# Designing a minibinder against glutamate mutase sigma subunit 2

An arginine stands out on one helix of glutamate mutase sigma subunit 2, a positive charge beside a hydrophobic patch and an acidic loop.

Target sequence: MRTVILGVIGSDAHVVGITILERAFEAAGFNVVNLGVQSSQSEFIDAADEHDAEAILVSSLYGHAEQDCQGFQQQINEAGLDVTTYIGGNLAVGQDSFEETRETFKALGFDRVFNSETDPEEAIEALKADLGHRSREEASSEKVQLGS

Starting minibinder, 88 residues: SEERERFLRSFFINNKNMINYLIRVIKEDGDSERDLENLDIIREFLLEMEEFFREEGGSEEVFDYISEKLEEVDDLYAEVKKKYEAQQ

A model of the two together, with the target as the first chain:
Amino acid sequence: MRTVILGVIGSDAHVVGITILERAFEAAGFNVVNLGVQSSQSEFIDAADEHDAEAILVSSLYGHAEQDCQGFQQQINEAGLDVTTYIGGNLAVGQDSFEETRETFKALGFDRVFNSETDPEEAIEALKADLGHRSREEASSEKVQLGS
Amino acid sequence: SEERERFLRSFFINNKNMINYLIRVIKEDGDSERDLENLDIIREFLLEMEEFFREEGGSEEVFDYISEKLEEVDDLYAEVKKKYEAQQ
């Protein structure tokens, strides 16, 4: 069973979105570890490590996501985690377009960035595809190593 | 304030999409106490947003959506409750 970590990063306290996402991802066959609100970078990382999670799904609705996520990918890498990372919610600040916002969070290391209008099914299908691709790459690497 | 209003309207739009998705999932497979709890959470949120928009000046479209979703949530709650109780 594929495990994902879900939570709201920083000082954000709105719970409705992550409650809905938890049910949606569980219905799609994931084991969801829901950290709730006001989670730190280290709480995401510790949970991902403890549960052998394959993905971290970050939600942020209060406009502080860029600051809250500074250094997050570096901390994930230093912890030795090989995880897929998504971020979504209300991420834009000021007059930034979604494409500008997407570029910002991709540069911070996120694999995918979702806007406030994204249907949860889109995120679910993306994750299934991303995790399926990783499984094929792992199998190919093991096969090549054995054959060398 | 204008900034708070913009934030809450954006927040409502995001949750509208999530609410629609969750209703679809529960219609397909909903039969648990957790599904009933999640429908209660959605109902409480919709009531909060209705109150907010009455105070801040919401459009007829917003109130129509909330009214339609409250009715849909209540109907679905009754359906899921029957399924849940049949399993007890």
């Amino acid at each position: 069973m594929r495990t994902v970590i879900l939570g709201v990063i920083g000082s954000d306290a709105h719970v409705v979105g992550i409650t809905i996402l938890e049910r949606a991802f569980e219905a799609a066959g994931f084991n969801v570890v829901n950290l709730g609100v006001q989670s730190s970078q280290s709480e995401f990382i510790d949970a991902a490590d403890e549960h052998d999670a394959e993905a971290i799904l970050v939600s942020s609705l209060y406009g502080h996501a860029e600051q809250d996520c500074q250094g997050f990918q570096q901390q994930i890498n230093e912890a030795g985690l090989d995880v897929t990372t998504y971020i979504g919610g209300n991420l834009a600040v000021g007059q930034d377009s979604f494409e500008e916002t997407r570029e910002t969070f991709k540069a911070l290391g996120f694999d995918r960035v979702f806007n406030s209008e994204t249907d949860p099914e889109e995120a679910i299908e993306a994750l299934k595809a991303d995790l399926g691709h990783r499984s094929r790459e792992e199998a190919s690497s093991e096969k090549v190593q054995l054959g060398s | 304030s204008e900034e708070r209003e913009r934030f809450l309207r954006s927040f409502f739009i995001n949750n509208k999409n999530m609410i629609n998705y969750l209703i679809r999932v529960i219609k397909e497979d909903g039969d648990s106490e957790r599904d009933l709890e999640n429908l209660d959470i959605i109902r409480e949120f919709l009531l909060e947003m209705e109150e907010f928009f009455r105070e801040e000046g919401g459009s007829e479209e917003v109130f129509d959506y909330i009214s339609e979703k409250l009715e849909e949530v209540d109907d679905l709650y009754a359906e899921v409750k029957k399924k849940y109780e049949a399993q007890q």

All structures and reported effects on binding came from computation, not experiment. Substitutions were made in the binder, and each candidate was compared with the best design so far.

## 1. Phe7Arg and Tyr21Glu

In the binder's first helix, Phe7 lay against target Leu61 and Tyr62, while Tyr21 covered target Ala24, Pro120, Glu121 and Ile124. Predicted affinity decreased, and no reliable binding geometry emerged. Both aromatic rings had given way to charges, which probably suited these largely nonpolar surfaces poorly.

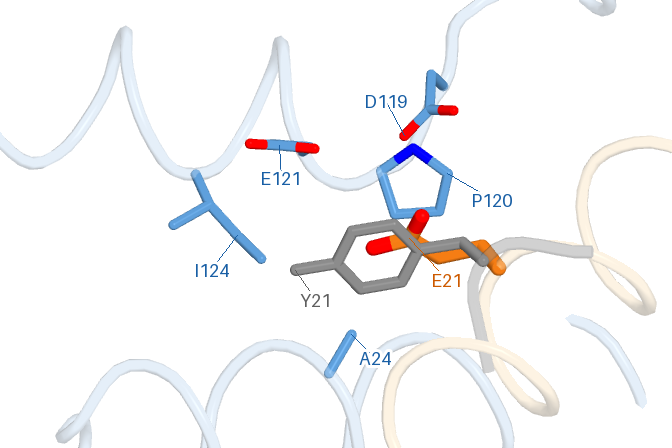
Tyr21Glu overlaid on the earlier pose near target Pro120 and Glu121, with the old side chain gray, the new orange and the target blue. These views use one predicted model apiece and draw its polar contacts as dashes; a bond that most other predictions lack is treated as absent in the text.

## 2. Phe11Met and Tyr21Arg

Phe11, also in the first helix, touched target His14 and Leu61, and Tyr21 sat against target Pro120 and its neighbors. Predicted affinity was lower, with the binder's placement uncertain. Flexible chains may have been poor replacements for flat rings.

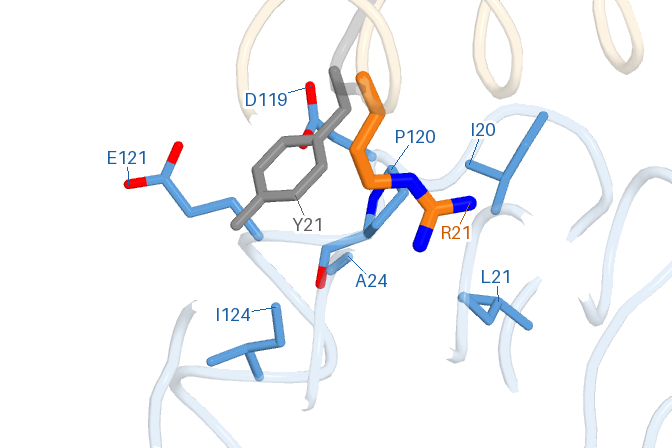
Tyr21Arg overlaid on the earlier pose near target Ala24, Pro120 and Glu121.

## 3. Tyr21Met and Leu22Met

Next to Tyr21 and its patch around target Pro120, binder Leu22 rested on target Ile20 and Arg23. The pair lowered predicted affinity and left the pose in doubt. Hydrophobicity alone apparently did not suffice at one or both positions.

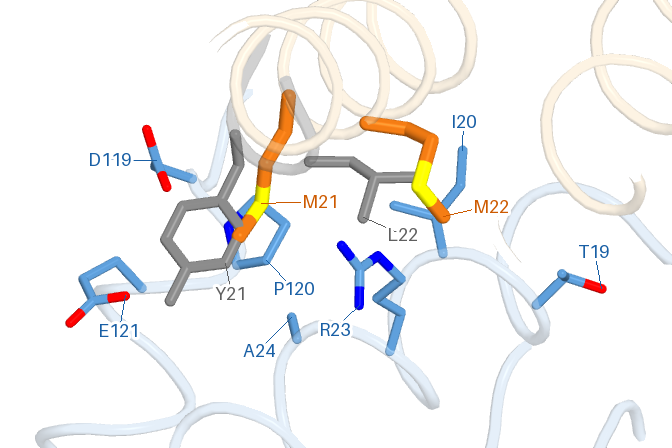
Tyr21Met and Leu22Met near target Ile20, Arg23 and Pro120.

## 4. Ile19Thr and Tyr21Asp

Ile19 only grazed target Ile20, whereas Tyr21 spanned target Ala24 to Ile124. Predicted affinity decreased, without a trustworthy pose. A short carboxylate would cover little of the tyrosine's patch and might repel target Glu121.

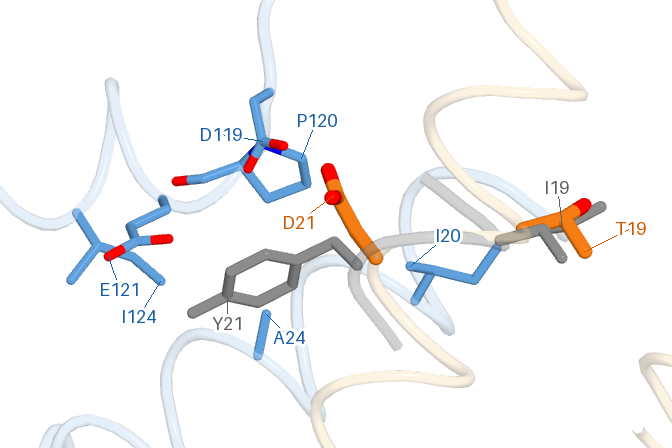
Tyr21Asp and Ile19Thr overlaid on the earlier pose near target Ile20, Pro120 and Glu121.

## 5. Ile26Leu and Arg34Glu

Ile26 had no consistent target contact, and Arg34, in the second helix, formed salt bridges with target Glu22 and Glu26. Predicted affinity was essentially unchanged, and the starting design was retained. Glu34 faced those same acids, and Leu26 brushed target Arg23. New contacts elsewhere, including a hydrogen bond from binder Asn15 to target His14, may have offset the repulsion.

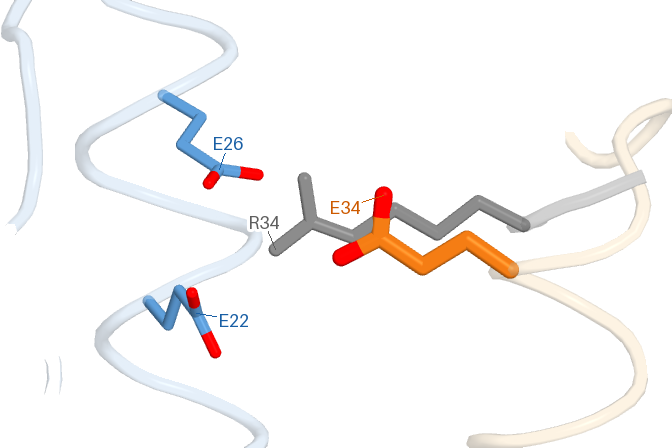
Arg34Glu beside target Glu22 and Glu26.

## 6. Phe11Asn and Tyr21Lys

These substitutions removed the rings lying on target His14 and Leu61 (Phe11) and around target Pro120 (Tyr21). Predicted affinity was lower, and the complex could not be modelled with confidence. Lost nonpolar packing was a plausible cause.

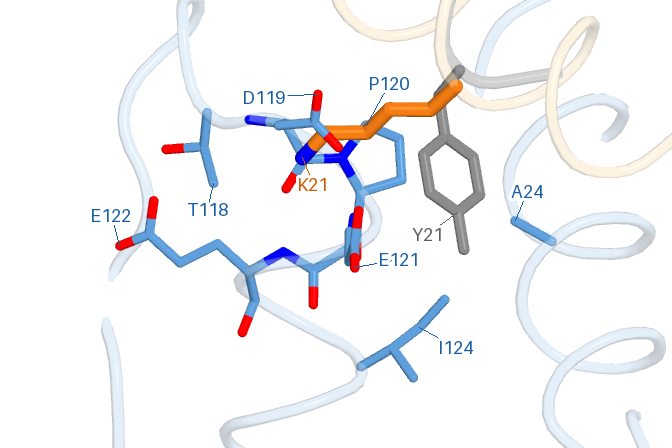
Tyr21Lys overlaid on the earlier pose near target Asp119, Pro120 and Glu121.

## 7. Asn17Leu and Asn38Asp

Asn17 hydrogen-bonded to the backbone of target Glu117, while Asn38, in the second helix, scarcely reached target Thr19 and Arg23. Predicted affinity increased greatly, making this the best design so far. Leu17 packed against Glu117, and Asp38 took over the salt bridge to Arg23 from binder Asp35. Binder Ile42 also met target Ile20. Added packing and a better-placed charge could both have contributed.

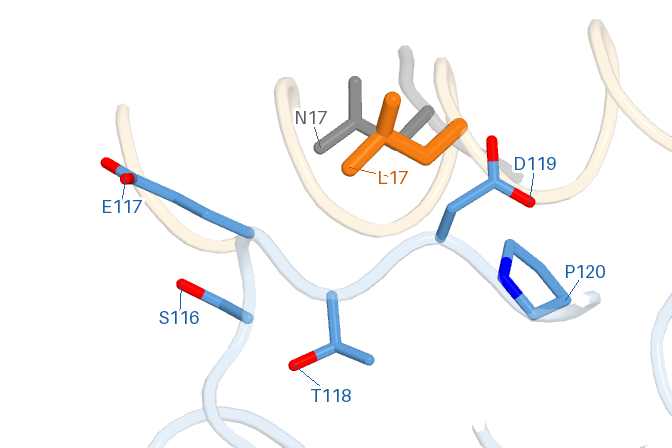
Asn17Leu beside the target loop from Ser116 to Pro120.

## 8. Met18Ile and Arg34Gln

Met18 contacted target Gly17, Leu21 and Pro120. Arg34 paired with target Glu26 but now also pressed against the like-charged target Arg23. Predicted affinity was higher, and both substitutions were carried forward. Ile18 nestled among target Ile20, Leu21 and Pro120, while Gln34 lightly touched Arg23. The branched side chain may have fitted better, and neutral glutamine may have relieved repulsion.

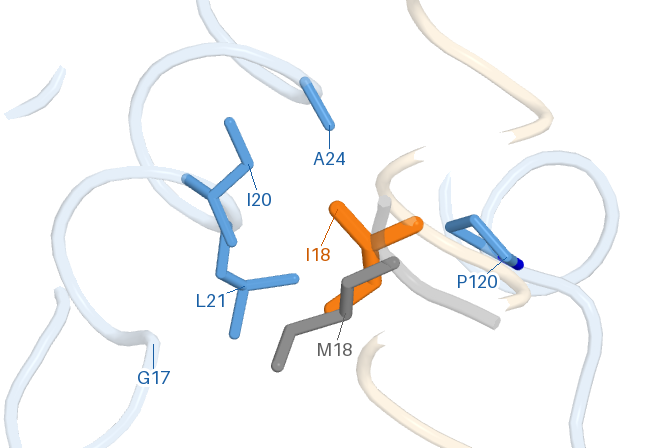
Met18Ile among target Ile20, Leu21 and Pro120.

## 9. Ile18Leu and Tyr21His

Ile18 sat on target Ile20, Leu21 and Pro120, adjoining the patch under Tyr21. A large decrease in predicted affinity followed. Leu18 kept the same partners, but His21 no longer reached target Ala24 or Ile124, and binder Arg24 lost a salt bridge to target Glu121. The smaller, more polar ring was the likelier cause.

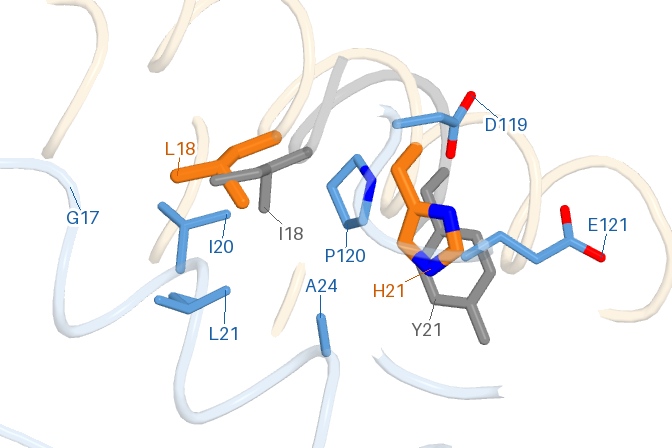
Tyr21His and Ile18Leu near target Leu21, Ala24 and Pro120.

## 10. Phe7Trp and Asn15Gln

Phe7 leaned on target Leu61 and Tyr62, and Asn15 skimmed target Gly17 and Ile20. Predicted affinity increased, and this candidate became the best design so far. Trp7 packed on Leu61 and hydrogen-bonded to its backbone, which a phenylalanine ring cannot do, while its own backbone bonded to target Asn90. Binder Asn14 gained a hydrogen bond to the backbone of target Ser116. Gln15 stayed peripheral, so tryptophan probably mattered more.

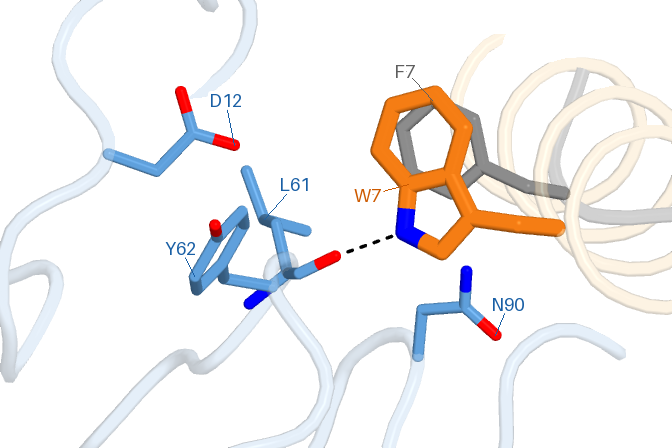
Phe7Trp near target Leu61, Tyr62 and Asn90.

## 11. Ser10Arg and Asn14Gln

Ser10 lay at the fringe of target Asn90 and Ser116, and Asn14 both packed against Ser116 and hydrogen-bonded to its backbone. Predicted affinity was lower. Although Arg10 bonded to Asn90, Gln14 merely rested on target Gly89 and Ser116, and binder Ile18 left target Pro120. The longer amide may have spoiled a close hydrogen-bonding fit.

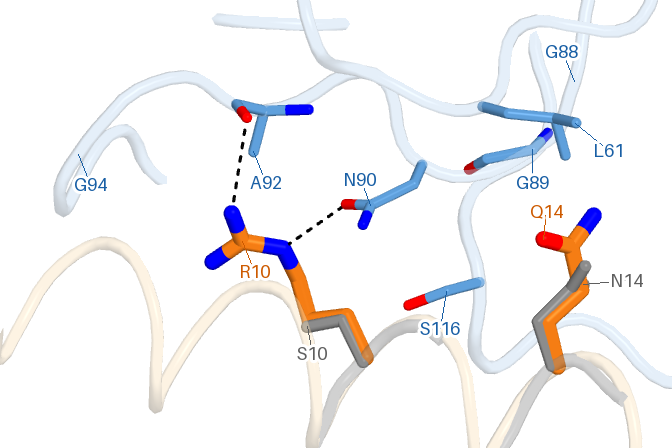
Asn14Gln and Ser10Arg near target Gly89, Asn90 and Ser116.

## 12. Tyr21Arg and Asp38Ile

Tyr21 still covered the patch around target Pro120, and Asp38 was paired with target Arg23. Predicted affinity decreased sharply, and no dependable pose was found. Removing aromatic packing and a salt bridge together probably weakened the hold of both helices.

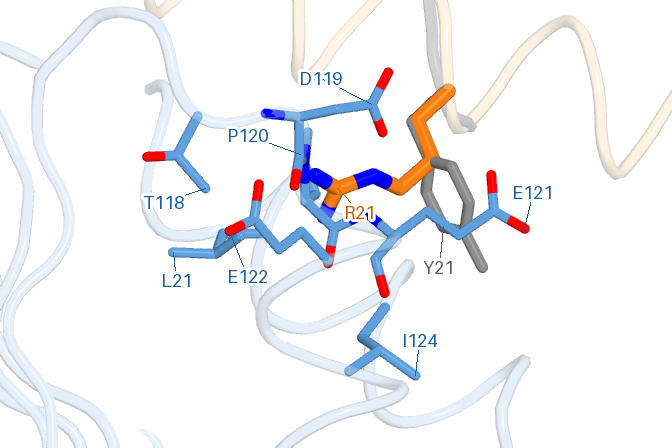
Tyr21Arg overlaid on the earlier pose near target Pro120, Glu121 and Ile124.

## 13. Arg6Met and Arg24Ile

In the first helix, Arg6 made glancing contact with target Gly94, while Arg24 bridged target Asp119 and Glu121. Predicted affinity was much lower. Neither new residue held a lasting contact, and binder Trp7 shifted its packing from target Leu61 to Asn90. The missing salt bridges seemed the main cost.

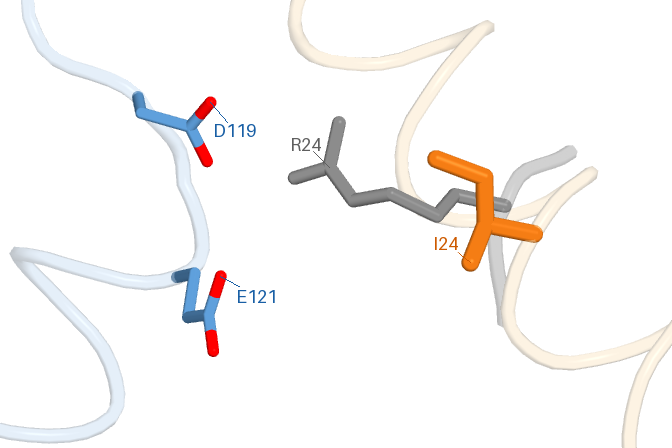
Arg24Ile near target Asp119 and Glu121.

## 14. Leu22Tyr and Arg24Trp

Leu22 lay on target Ile20 and Arg23, and Arg24 paired with target Asp119 and Glu121. The substitutions decreased predicted affinity substantially. Tyr22 kept leucine's partners and added target Ala24, but Trp24 found no stable partner. This again suggested that the acidic loop favored a positive charge.

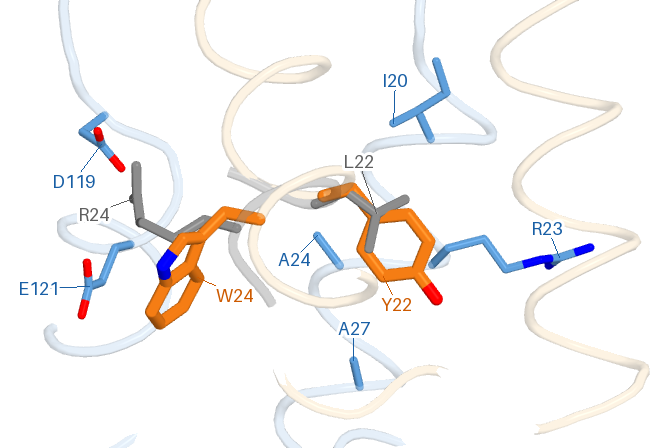
Leu22Tyr and Arg24Trp near target Ile20, Arg23, Asp119 and Glu121.

## 15. Ile13Arg and Phe45Val

Ile13 rested against target Glu117, and Phe45, in the second helix, covered target Val16, Gly17 and Ile20. Predicted affinity was far lower. Arg13 formed a salt bridge with Glu117, but Val45 reached only Ile20. Glycine leaves a helix surface exposed, and valine was probably too small to cover it.

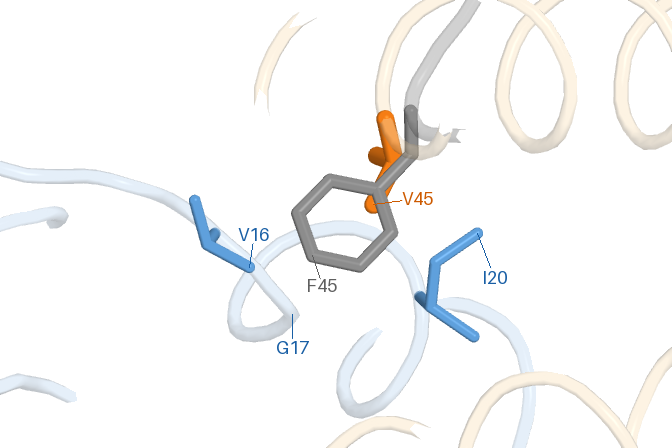
Phe45Val near target Val16, Gly17 and Ile20.

## 16. Gln34Ile and Phe45Glu

Gln34 lay along target Arg23, and Phe45 sat over target Val16, Gly17 and Ile20. Predicted affinity decreased. Ile34 made no persistent contact, while Glu45 touched Ile20 and hydrogen-bonded to the backbone of Gly17. That bond apparently did not make up for the lost packing.

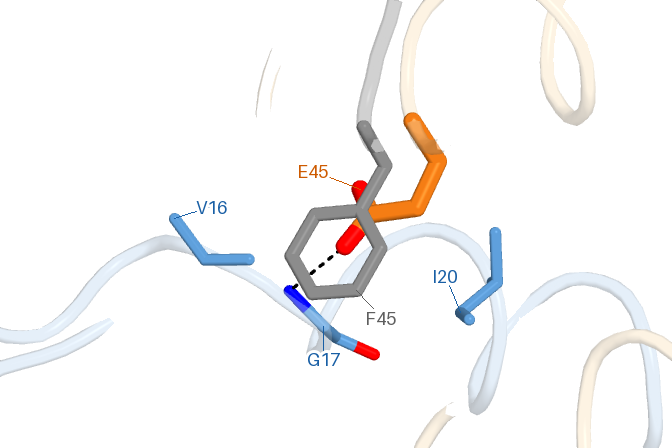
Phe45Glu beside target Val16, Gly17 and Ile20.

## What the predictions favor

Candidate 10 was the best overall, with a confidently modelled interface and much higher predicted affinity than the starting design. It carried Phe7Trp, Asn15Gln, Asn17Leu, Met18Ile, Arg34Gln and Asn38Asp.

Final sequence: SEERERWLRSFFINQKLIINYLIRVIKEDGDSEQDLEDLDIIREFLLEMEEFFREEGGSEEVFDYISEKLEEVDDLYAEVKKKYEAQQ

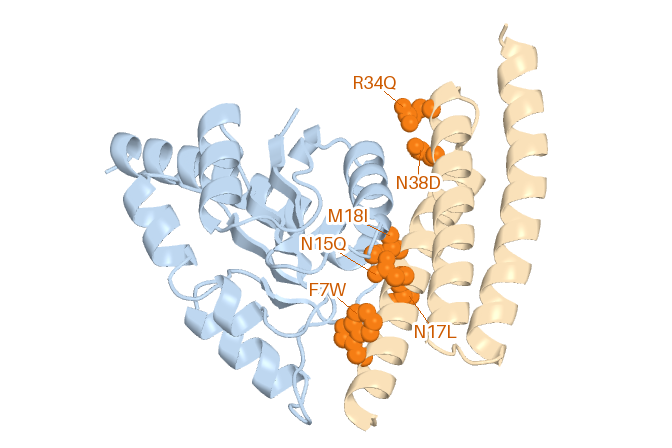
The final complex, with the target pale blue, the binder pale orange and side chains that differ from the start as orange spheres.

Because substitutions came in pairs, individual contributions remained inferences. The predictions favored a hydrophobic center: binder Ile18 and Leu22 around target Ile20, flanked by Tyr21 over target Ala24, Pro120 and Ile124, and Phe45 over target Val16 and Gly17. Along the target's loops, they favored binder Trp7 at Leu61, the short amide of Asn14 at Ser116, and Leu17 at Glu117. Complementary charges completed the interface, with binder Arg24 facing target Asp119 and Glu121, and binder Asp38 facing target Arg23 alongside a neutral Gln34.

The changes to avoid were replacing Tyr21, shrinking or charging Phe45, lengthening Asn14, and removing the charge at binder position 24 or 38, since every candidate that made one of them had lower predicted affinity.